Engineer: The target is an AraC-type DNA-binding domain-containing protein from Eubacteriales, possibly a single domain of it.

Target sequence: MLGCKAPEPLSFSVCGQLISPSGFLHHRRCFAETVLILVTEGALYLNANGSPFALTAGAYILLPTGEEHFGFRSSEGSLSYLWAHFRTKQGFEPVHADDAKGYSYLLPETASVSPSGRTAQLFHQLMDLSLEEQLYTHSMSDYAVSLLLMELSQEYFRTCSTSQSLPGPVVSAREWIKNHYFLPFDLPELAAAIGYSADYLSSLFKRSMGISIVRYTNRLRIKTAKTLLSNHGVSIKEAAFSCGFSDEKYFMKVFKEQEGISPTQYKHSFSRRNIN

Starting minibinder sequence: MRELVERLIDFLRERRRGGSPQTKDFVDIALEVIESYEEAGLTPDGAERLLRKIHQLAIRALHHAGVDDDLVDVLEELIELVEELQRELERERS

Backbone model:
Amino acid sequence: MLGCKAPEPLSFSVCGQLISPSGFLHHRRCFAETVLILVTEGALYLNANGSPFALTAGAYILLPTGEEHFGFRSSEGSLSYLWAHFRTKQGFEPVHADDAKGYSYLLPETASVSPSGRTAQLFHQLMDLSLEEQLYTHSMSDYAVSLLLMELSQEYFRTCSTSQSLPGPVVSAREWIKNHYFLPFDLPELAAAIGYSADYLSSLFKRSMGISIVRYTNRLRIKTAKTLLSNHGVSIKEAAFSCGFSDEKYFMKVFKEQEGISPTQYKHSFSRRNIN
Amino acid sequence: MRELVERLIDFLRERRRGGSPQTKDFVDIALEVIESYEEAGLTPDGAERLLRKIHQLAIRALHHAGVDDDLVDVLEELIELVEELQRELERERS
Repeated sequence: MLGCKAPEPLSFSVCGQLISPSGFLHHRRCFAETVLILVTEGALYLNANGSPFALTAGAYILLPTGEEHFGFRSSEGSLSYLWAHFRTKQGFEPVHADDAKGYSYLLPETASVSPSGRTAQLFHQLMDLSLEEQLYTHSMSDYAVSLLLMELSQEYFRTCSTSQSLPGPVVSAREWIKNHYFLPFDLPELAAAIGYSADYLSSLFKRSMGISIVRYTNRLRIKTAKTLLSNHGVSIKEAAFSCGFSDEKYFMKVFKEQEGISPTQYKHSFSRRNIN
Repeated sequence: MRELVERLIDFLRERRRGGSPQTKDFVDIALEVIESYEEAGLTPDGAERLLRKIHQLAIRALHHAGVDDDLVDVLEELIELVEELQRELERERS
């Protein structure tokens, strides 16, 4: 969780869009400004402050001032993301849930949002405003980026209301999996990372979520694989390993179980255009 | 027009060397903007939009530069350079 106590609007600096046809590797950066990235197509592989992230379409990441970030893996195909730089005197800082009051902005460092939702609309509004040089445009951009961050904060609280019936260990496991599914891991590794025994966590997760940790992880992996396979330059093998599978044949089995068709059949539905 | 963008990059890199901390911070942001446009494949329309974006970034930064004389000098020089490059691009497209 990241929070900021700014009573004033955030100070907008610049925004834009990155578009890459293939093989994008994010340069190593450390800015004196806070950065927001919203991925709109493909996958961006970013290490931020020592932690790896796989950001697919609809995912955002917030990068506080002074934190180093860099690409740890090239994008497999086309990539597009929106980005914005802004400042605040208070900065964004790590926040415990118990200390949440008094923050003007409070949001996870990364989460997924709807591509057609309010967050995407507000980001495009900010981009439109940033192109103008009118009397009020500077102030409007400050309020526009502030409203965008408030919407991201509000989205978090809507999600928290939906998740209130889940046990704390299950919430922690779910969030850990969302941030690590793209790499191979086992249940003992997950359980150790969040401070529980593997047997306890496995039982509790299945009772609470209705599915096993393995099935939940595979569901996330297949969702990302579908995004990658919709890109013309990504092979079945590349998609499988990029999503955290260590065995292509197991990937093909899981994909077919979840989608009802093979990865090859799925990929063909995007590369086959009826031009006749 | 690649030559125009290269002149902009060279100016920024030169001013980064020995620049104030705020000048270095600004230059790093400006270079990221340029790289985004280069990654997409630089066209004449893209170059025009890039120059406009750098111009806006420089003017906004100058408004907030405070008392950093090095940053103020760099931003004023950058604005003049960008305006010159914009005129050159217009002549090339005419």

Analyst: Every structure and outcome here is computed, with nothing measured in a lab.

Engineer: The first step is K53H, in the binder's third helix. What is the expected binding relative to the starting sequence?

Analyst: Likely improved. The binder's Lys53 lies against the target's Val14 and hydrogen bonds to the backbone of Cys15. His53 rests against the target's Leu131 instead. A compact ring may suit that nonpolar neighbor better than a flexible, charged chain. K53H is carried forward, making this the parent sequence, the best so far.

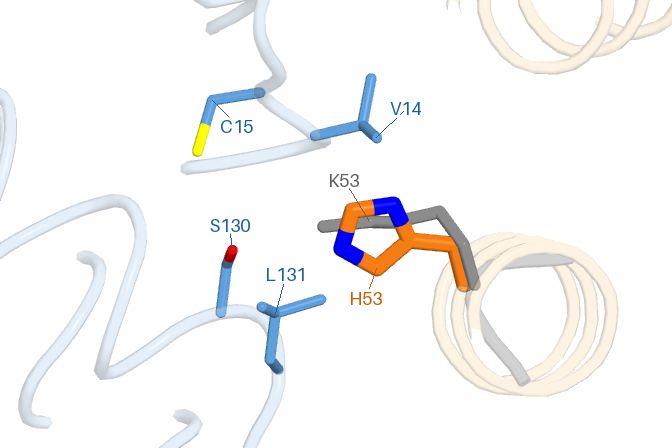
K53H near the target's Val14, Cys15, Ser130 and Leu131, with the old side chain gray, the new one orange and target residues blue. Each close-up shows one of several predicted models, with close polar atoms joined by dashes; the text follows the consensus of the predictions, so the two can differ.

Engineer: Is the D28I variant, changed in the second helix, predicted to bind worse than the parent sequence?

Analyst: Yes, far worse. The binder's Asp28 only grazes the target's Arg29 and Phe31, yet with isoleucine no reliable binding position emerges. Losing a negative charge near Arg29 could matter, though such light contact hardly explains so large a drop. Asp28 stays.

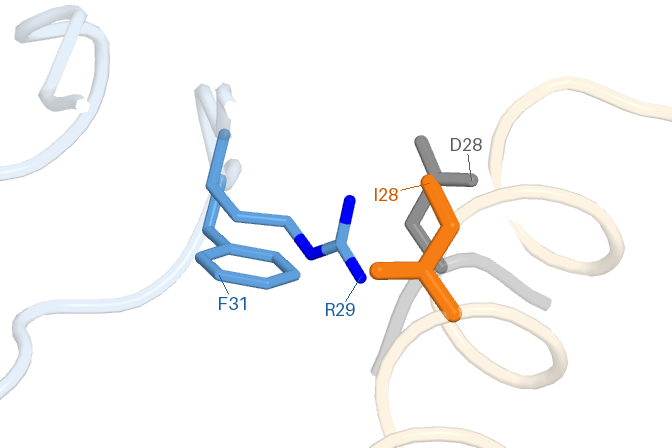
D28I, with the target's Arg29 and Phe31.

Engineer: With E39D, also in the second helix, would you expect a stronger or weaker binder?

Analyst: Much weaker, by prediction. The binder's Glu39 lies against the target's Leu18, Ser20 and Phe24, and hydrogen bonds to Ser20. Asp39 holds none of these contacts. The binder shifts, and its Glu35 loses a salt bridge to the target's Arg29. Aspartate keeps the charge but is a carbon shorter, so reach appears essential. Glu39 stays.

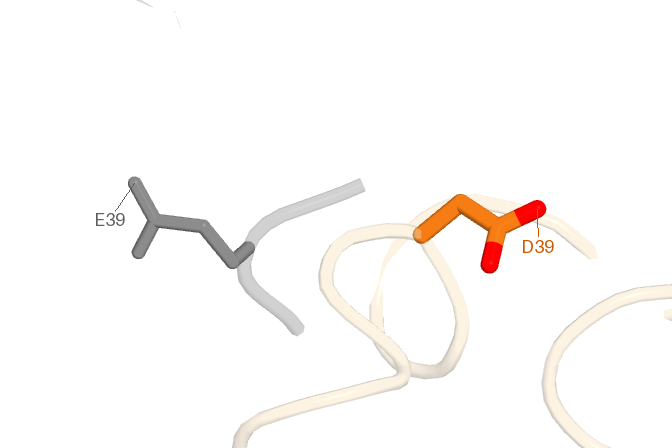
E39D, with the old binder overlaid on the new pose and no target residue near enough to show.

Engineer: Predict the consequence of E35I+A40F, both in the second helix, for target engagement.

Analyst: Probably far weaker engagement, with no dependable placement of the binder. Its Glu35 normally touches and hydrogen bonds to the target's His27, besides pairing with Arg29. Isoleucine can make neither polar interaction. The binder's Ala40 just brushes the target's Ile19, where phenylalanine might be too bulky. Either substitution could be responsible, and neither is kept.

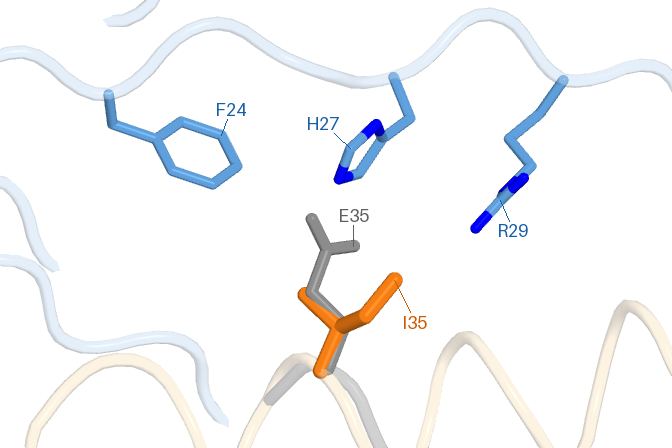
E35I, with the target's Phe24, His27 and Arg29.

Engineer: How is Q56R, in the third helix, expected to compare with the parent sequence?

Analyst: Likely comparable. The binder's Gln56 sits against the target's Glu133. Arg56 keeps that contact, touches Leu131, and hydrogen bonds to the backbones of Leu131 and Glu132. The cost of immobilizing and dehydrating a long, charged side chain may cancel those gains. Gln56 stays.

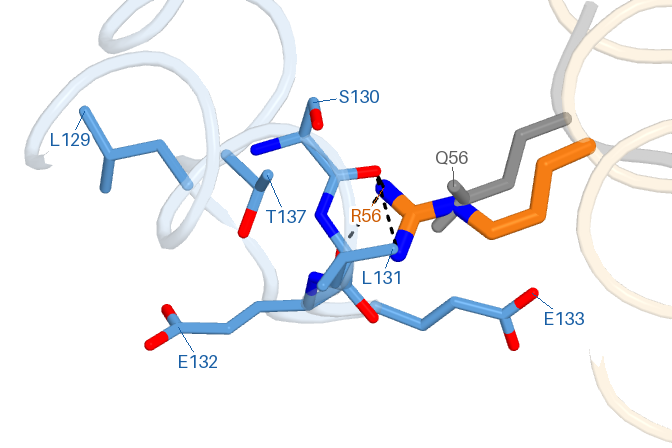
Q56R, with the target's Leu129, Ser130, Leu131, Glu132, Glu133 and Thr137.

Engineer: Is the neighboring substitution, L57F, predicted to make binding worse?

Analyst: No, better. The binder's Leu57 contacts the target's Val14, while Phe57 covers both Ser13 and Val14. The broader ring plausibly fits more fully over that strand. Elsewhere, a backbone hydrogen bond appears between the binder's Ala40 and the target's Ile19. L57F joins K53H in the parent sequence.

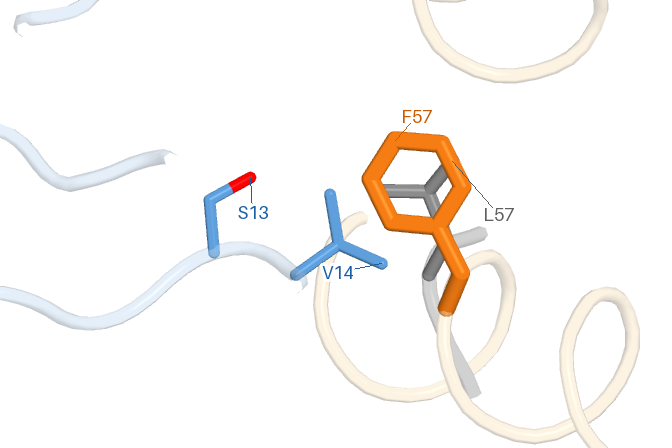
L57F, with the target's Ser13 and Val14.

Engineer: Would you expect D25R, in the second helix, to strengthen or weaken binding?

Analyst: The prediction is much weaker binding. The binder's Asp25 nestles against Ala32 in a target loop. Arg25 finds no lasting partner, and the binder sits differently. This spot may need a short side chain, although the reversed charge could also contribute. The substitution is dropped.

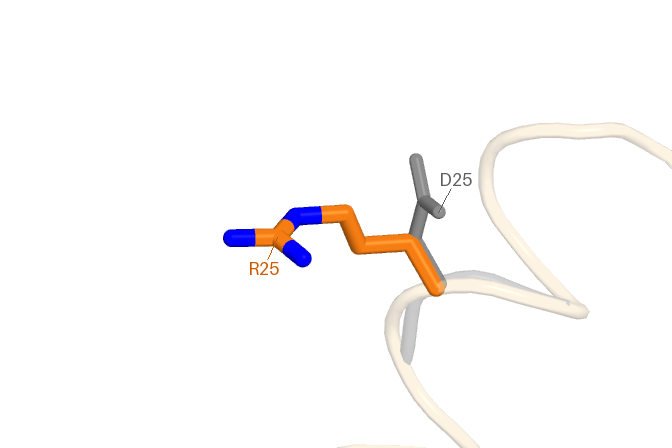
D25R, with the old binder overlaid on the new pose and no target residue within drawing range.

Engineer: What do you predict for target engagement with H55R, in the third helix?

Analyst: Probably no change. The binder's His55 scarcely reaches the target's Glu133, whereas Arg55 forms a salt bridge with it. Meanwhile, the backbone bond from the binder's Ala40 to the target's Ile19 disappears. The changes may offset each other, or the salt bridge may be worth little if it stays exposed to water. His55 stays.

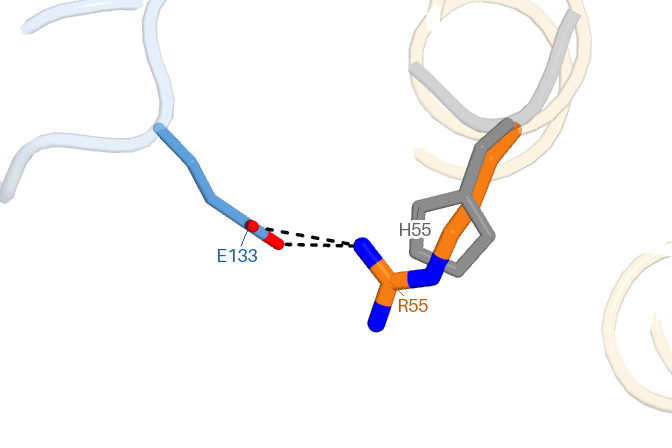
H55R, with the target's Glu133.

Engineer: What is the expected outcome of G18D, in a binder loop?

Analyst: Likely comparable to the parent sequence. Neither glycine nor aspartate here makes lasting contact with the target. The binder's Glu32 gains a contact with the target's Arg29, and the Ala40 bond to the target's Ile19 is again lost. That bond seems to come and go with little consequence. Gly18 stays.

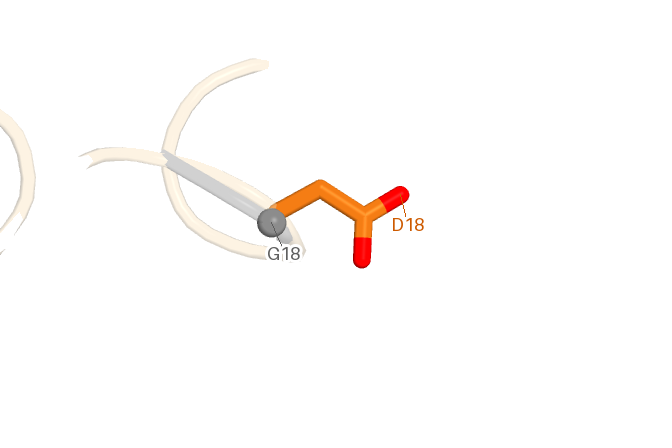
G18D, with no target residue close enough to draw.

Engineer: Is the R60Q variant, changed in the third helix, expected to bind worse?

Analyst: Yes, far worse in the prediction. The binder's Arg60 lies along the target's Phe12, Ser13 and His138, and hydrogen bonds to His138. With glutamine, the binder takes another position, leaving Gln60 against the target's Val14 and Trp83. Arginine's length and hydrogen-bonding tip probably let it link the target's strand to the helix bearing His138. Arg60 stays.

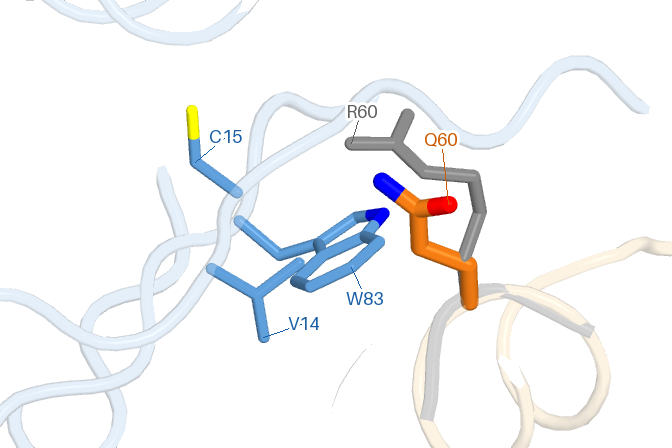
R60Q, with the old binder overlaid on the new pose and the target's Val14, Cys15 and Trp83 shown.

Engineer: Would you call D28R, in the second helix, a stronger or weaker binder?

Analyst: Predicted weaker, though the drop is smaller than with isoleucine. The light contacts of the binder's Asp28 with the target's Arg29 and Phe31 vanish, and the binder lies differently. Both replacements remove the negative charge and add bulk, so a small acidic residue may suit this place near Arg29. Asp28 stays.

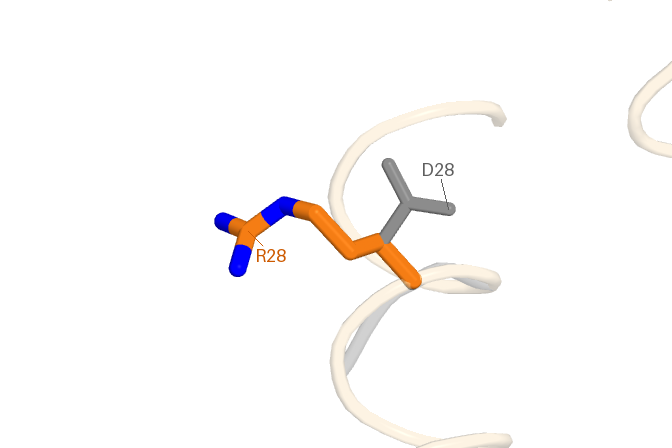
D28R, with the old binder overlaid on the new pose and no target residue near enough to show.

Engineer: Predict the effect of D25I+S36Q, both in the second helix, on engagement.

Analyst: Probably far weaker engagement. The binder's Asp25 contacts the target's Ala32, and its Ser36 hydrogen bonds to the target's Trp83. Neither Ile25 nor Gln36 keeps hold of the target, and the binding arrangement changes. Both sites may prefer small polar residues, but the pair doesn't reveal which substitution does the damage. Neither is kept.

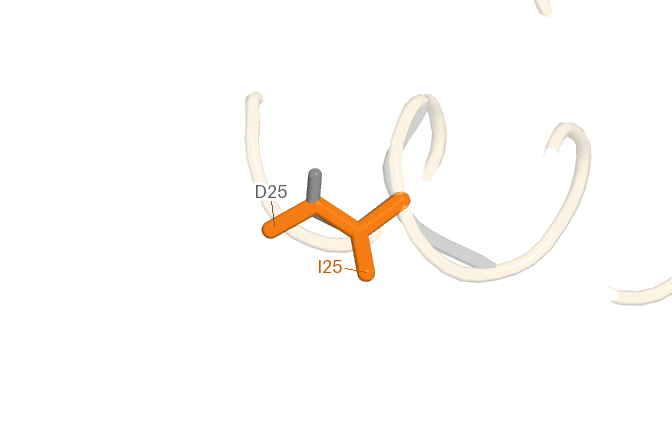
D25I, with the old binder overlaid on the new pose and no target residue within drawing range.

Engineer: What is the expected binding of D25N+V67P, in the second helix and a loop respectively, relative to the parent sequence?

Analyst: Likely improved. The binder's Asn25 keeps aspartate's contact with the target's Ala32 and adds a hydrogen bond to its backbone. Asparagine is about the same size but can donate hydrogen bonds, which fits the idea of a short polar residue here. Neither Val67 nor Pro67 steadily contacts the target, though proline might stiffen the binder's loop. The credit can't be divided, and both substitutions enter the parent sequence.

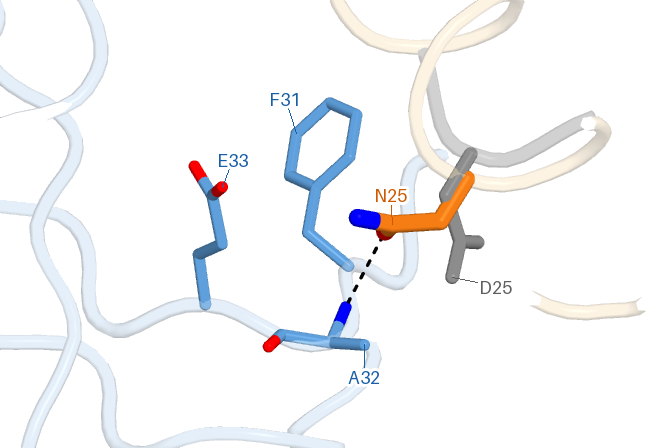
D25N, with the target's Phe31, Ala32 and Glu33.

Engineer: Is L31Q, in the second helix, predicted to bind worse?

Analyst: Yes, far worse. Neither leucine nor glutamine at this binder position has a persistent target contact, yet the binder settles differently. Direct contacts don't explain it. Leu31 may support the binder's own fold, which a polar replacement could disturb. Leu31 stays.

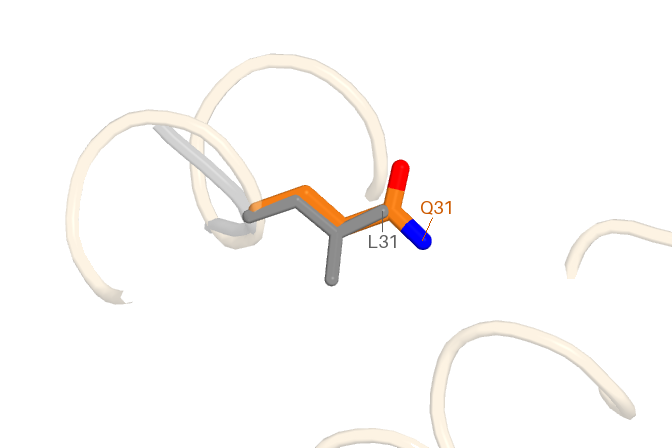
L31Q, with the old binder overlaid on the new pose and no target residue close enough to draw.

Engineer: Which design comes out best overall?

Analyst: The one carrying D25N+K53H+L57F+V67P. It is predicted to bind far better than the starting design, with a confidently modelled interface.

Final sequence: MRELVERLIDFLRERRRGGSPQTKNFVDIALEVIESYEEAGLTPDGAERLLRHIHQFAIRALHHAGPDDDLVDVLEELIELVEELQRELERERS

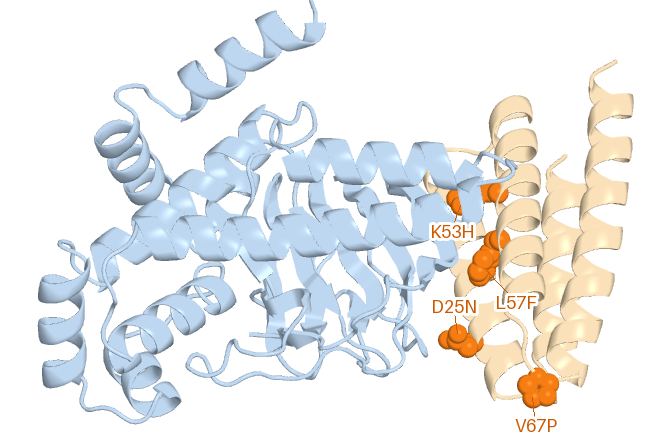
The final complex, with the target pale blue, the binder pale orange and side chains that differ from the start as orange spheres.

Engineer: What does this target want from a binder?

Analyst: On the binder's second helix, the predictions favor a short polar residue at 25, beside the target's Ala32, and aspartate at 28, by Phe31. Glutamate's full reach is favored at 39, for Ser20. The best design also retains Glu35 for the target's His27 and Arg29, and Ser36 for Trp83, though each was changed only in a pair. Its Ile29 and Glu32, never varied, meet the target's Phe31 and His85.

On the third helix, the predictions favor rings at 53 and 57. In the final model, His53 touches the target's Leu131 and hydrogen bonds to the Cys15 backbone, while Phe57 covers Ser13 and Val14. Arginine is favored at 60, spanning the target's Phe12, Ser13, His138 and Ser141, with the binder's His63 and His64 also meeting His138.

The predictions argue against shortening the binder's Glu39 or Arg60, putting arginine at 25 or 28, putting isoleucine at 28, or making Leu31 polar. Arginine at 55 or 56 adds polar contacts but no expected gain in binding.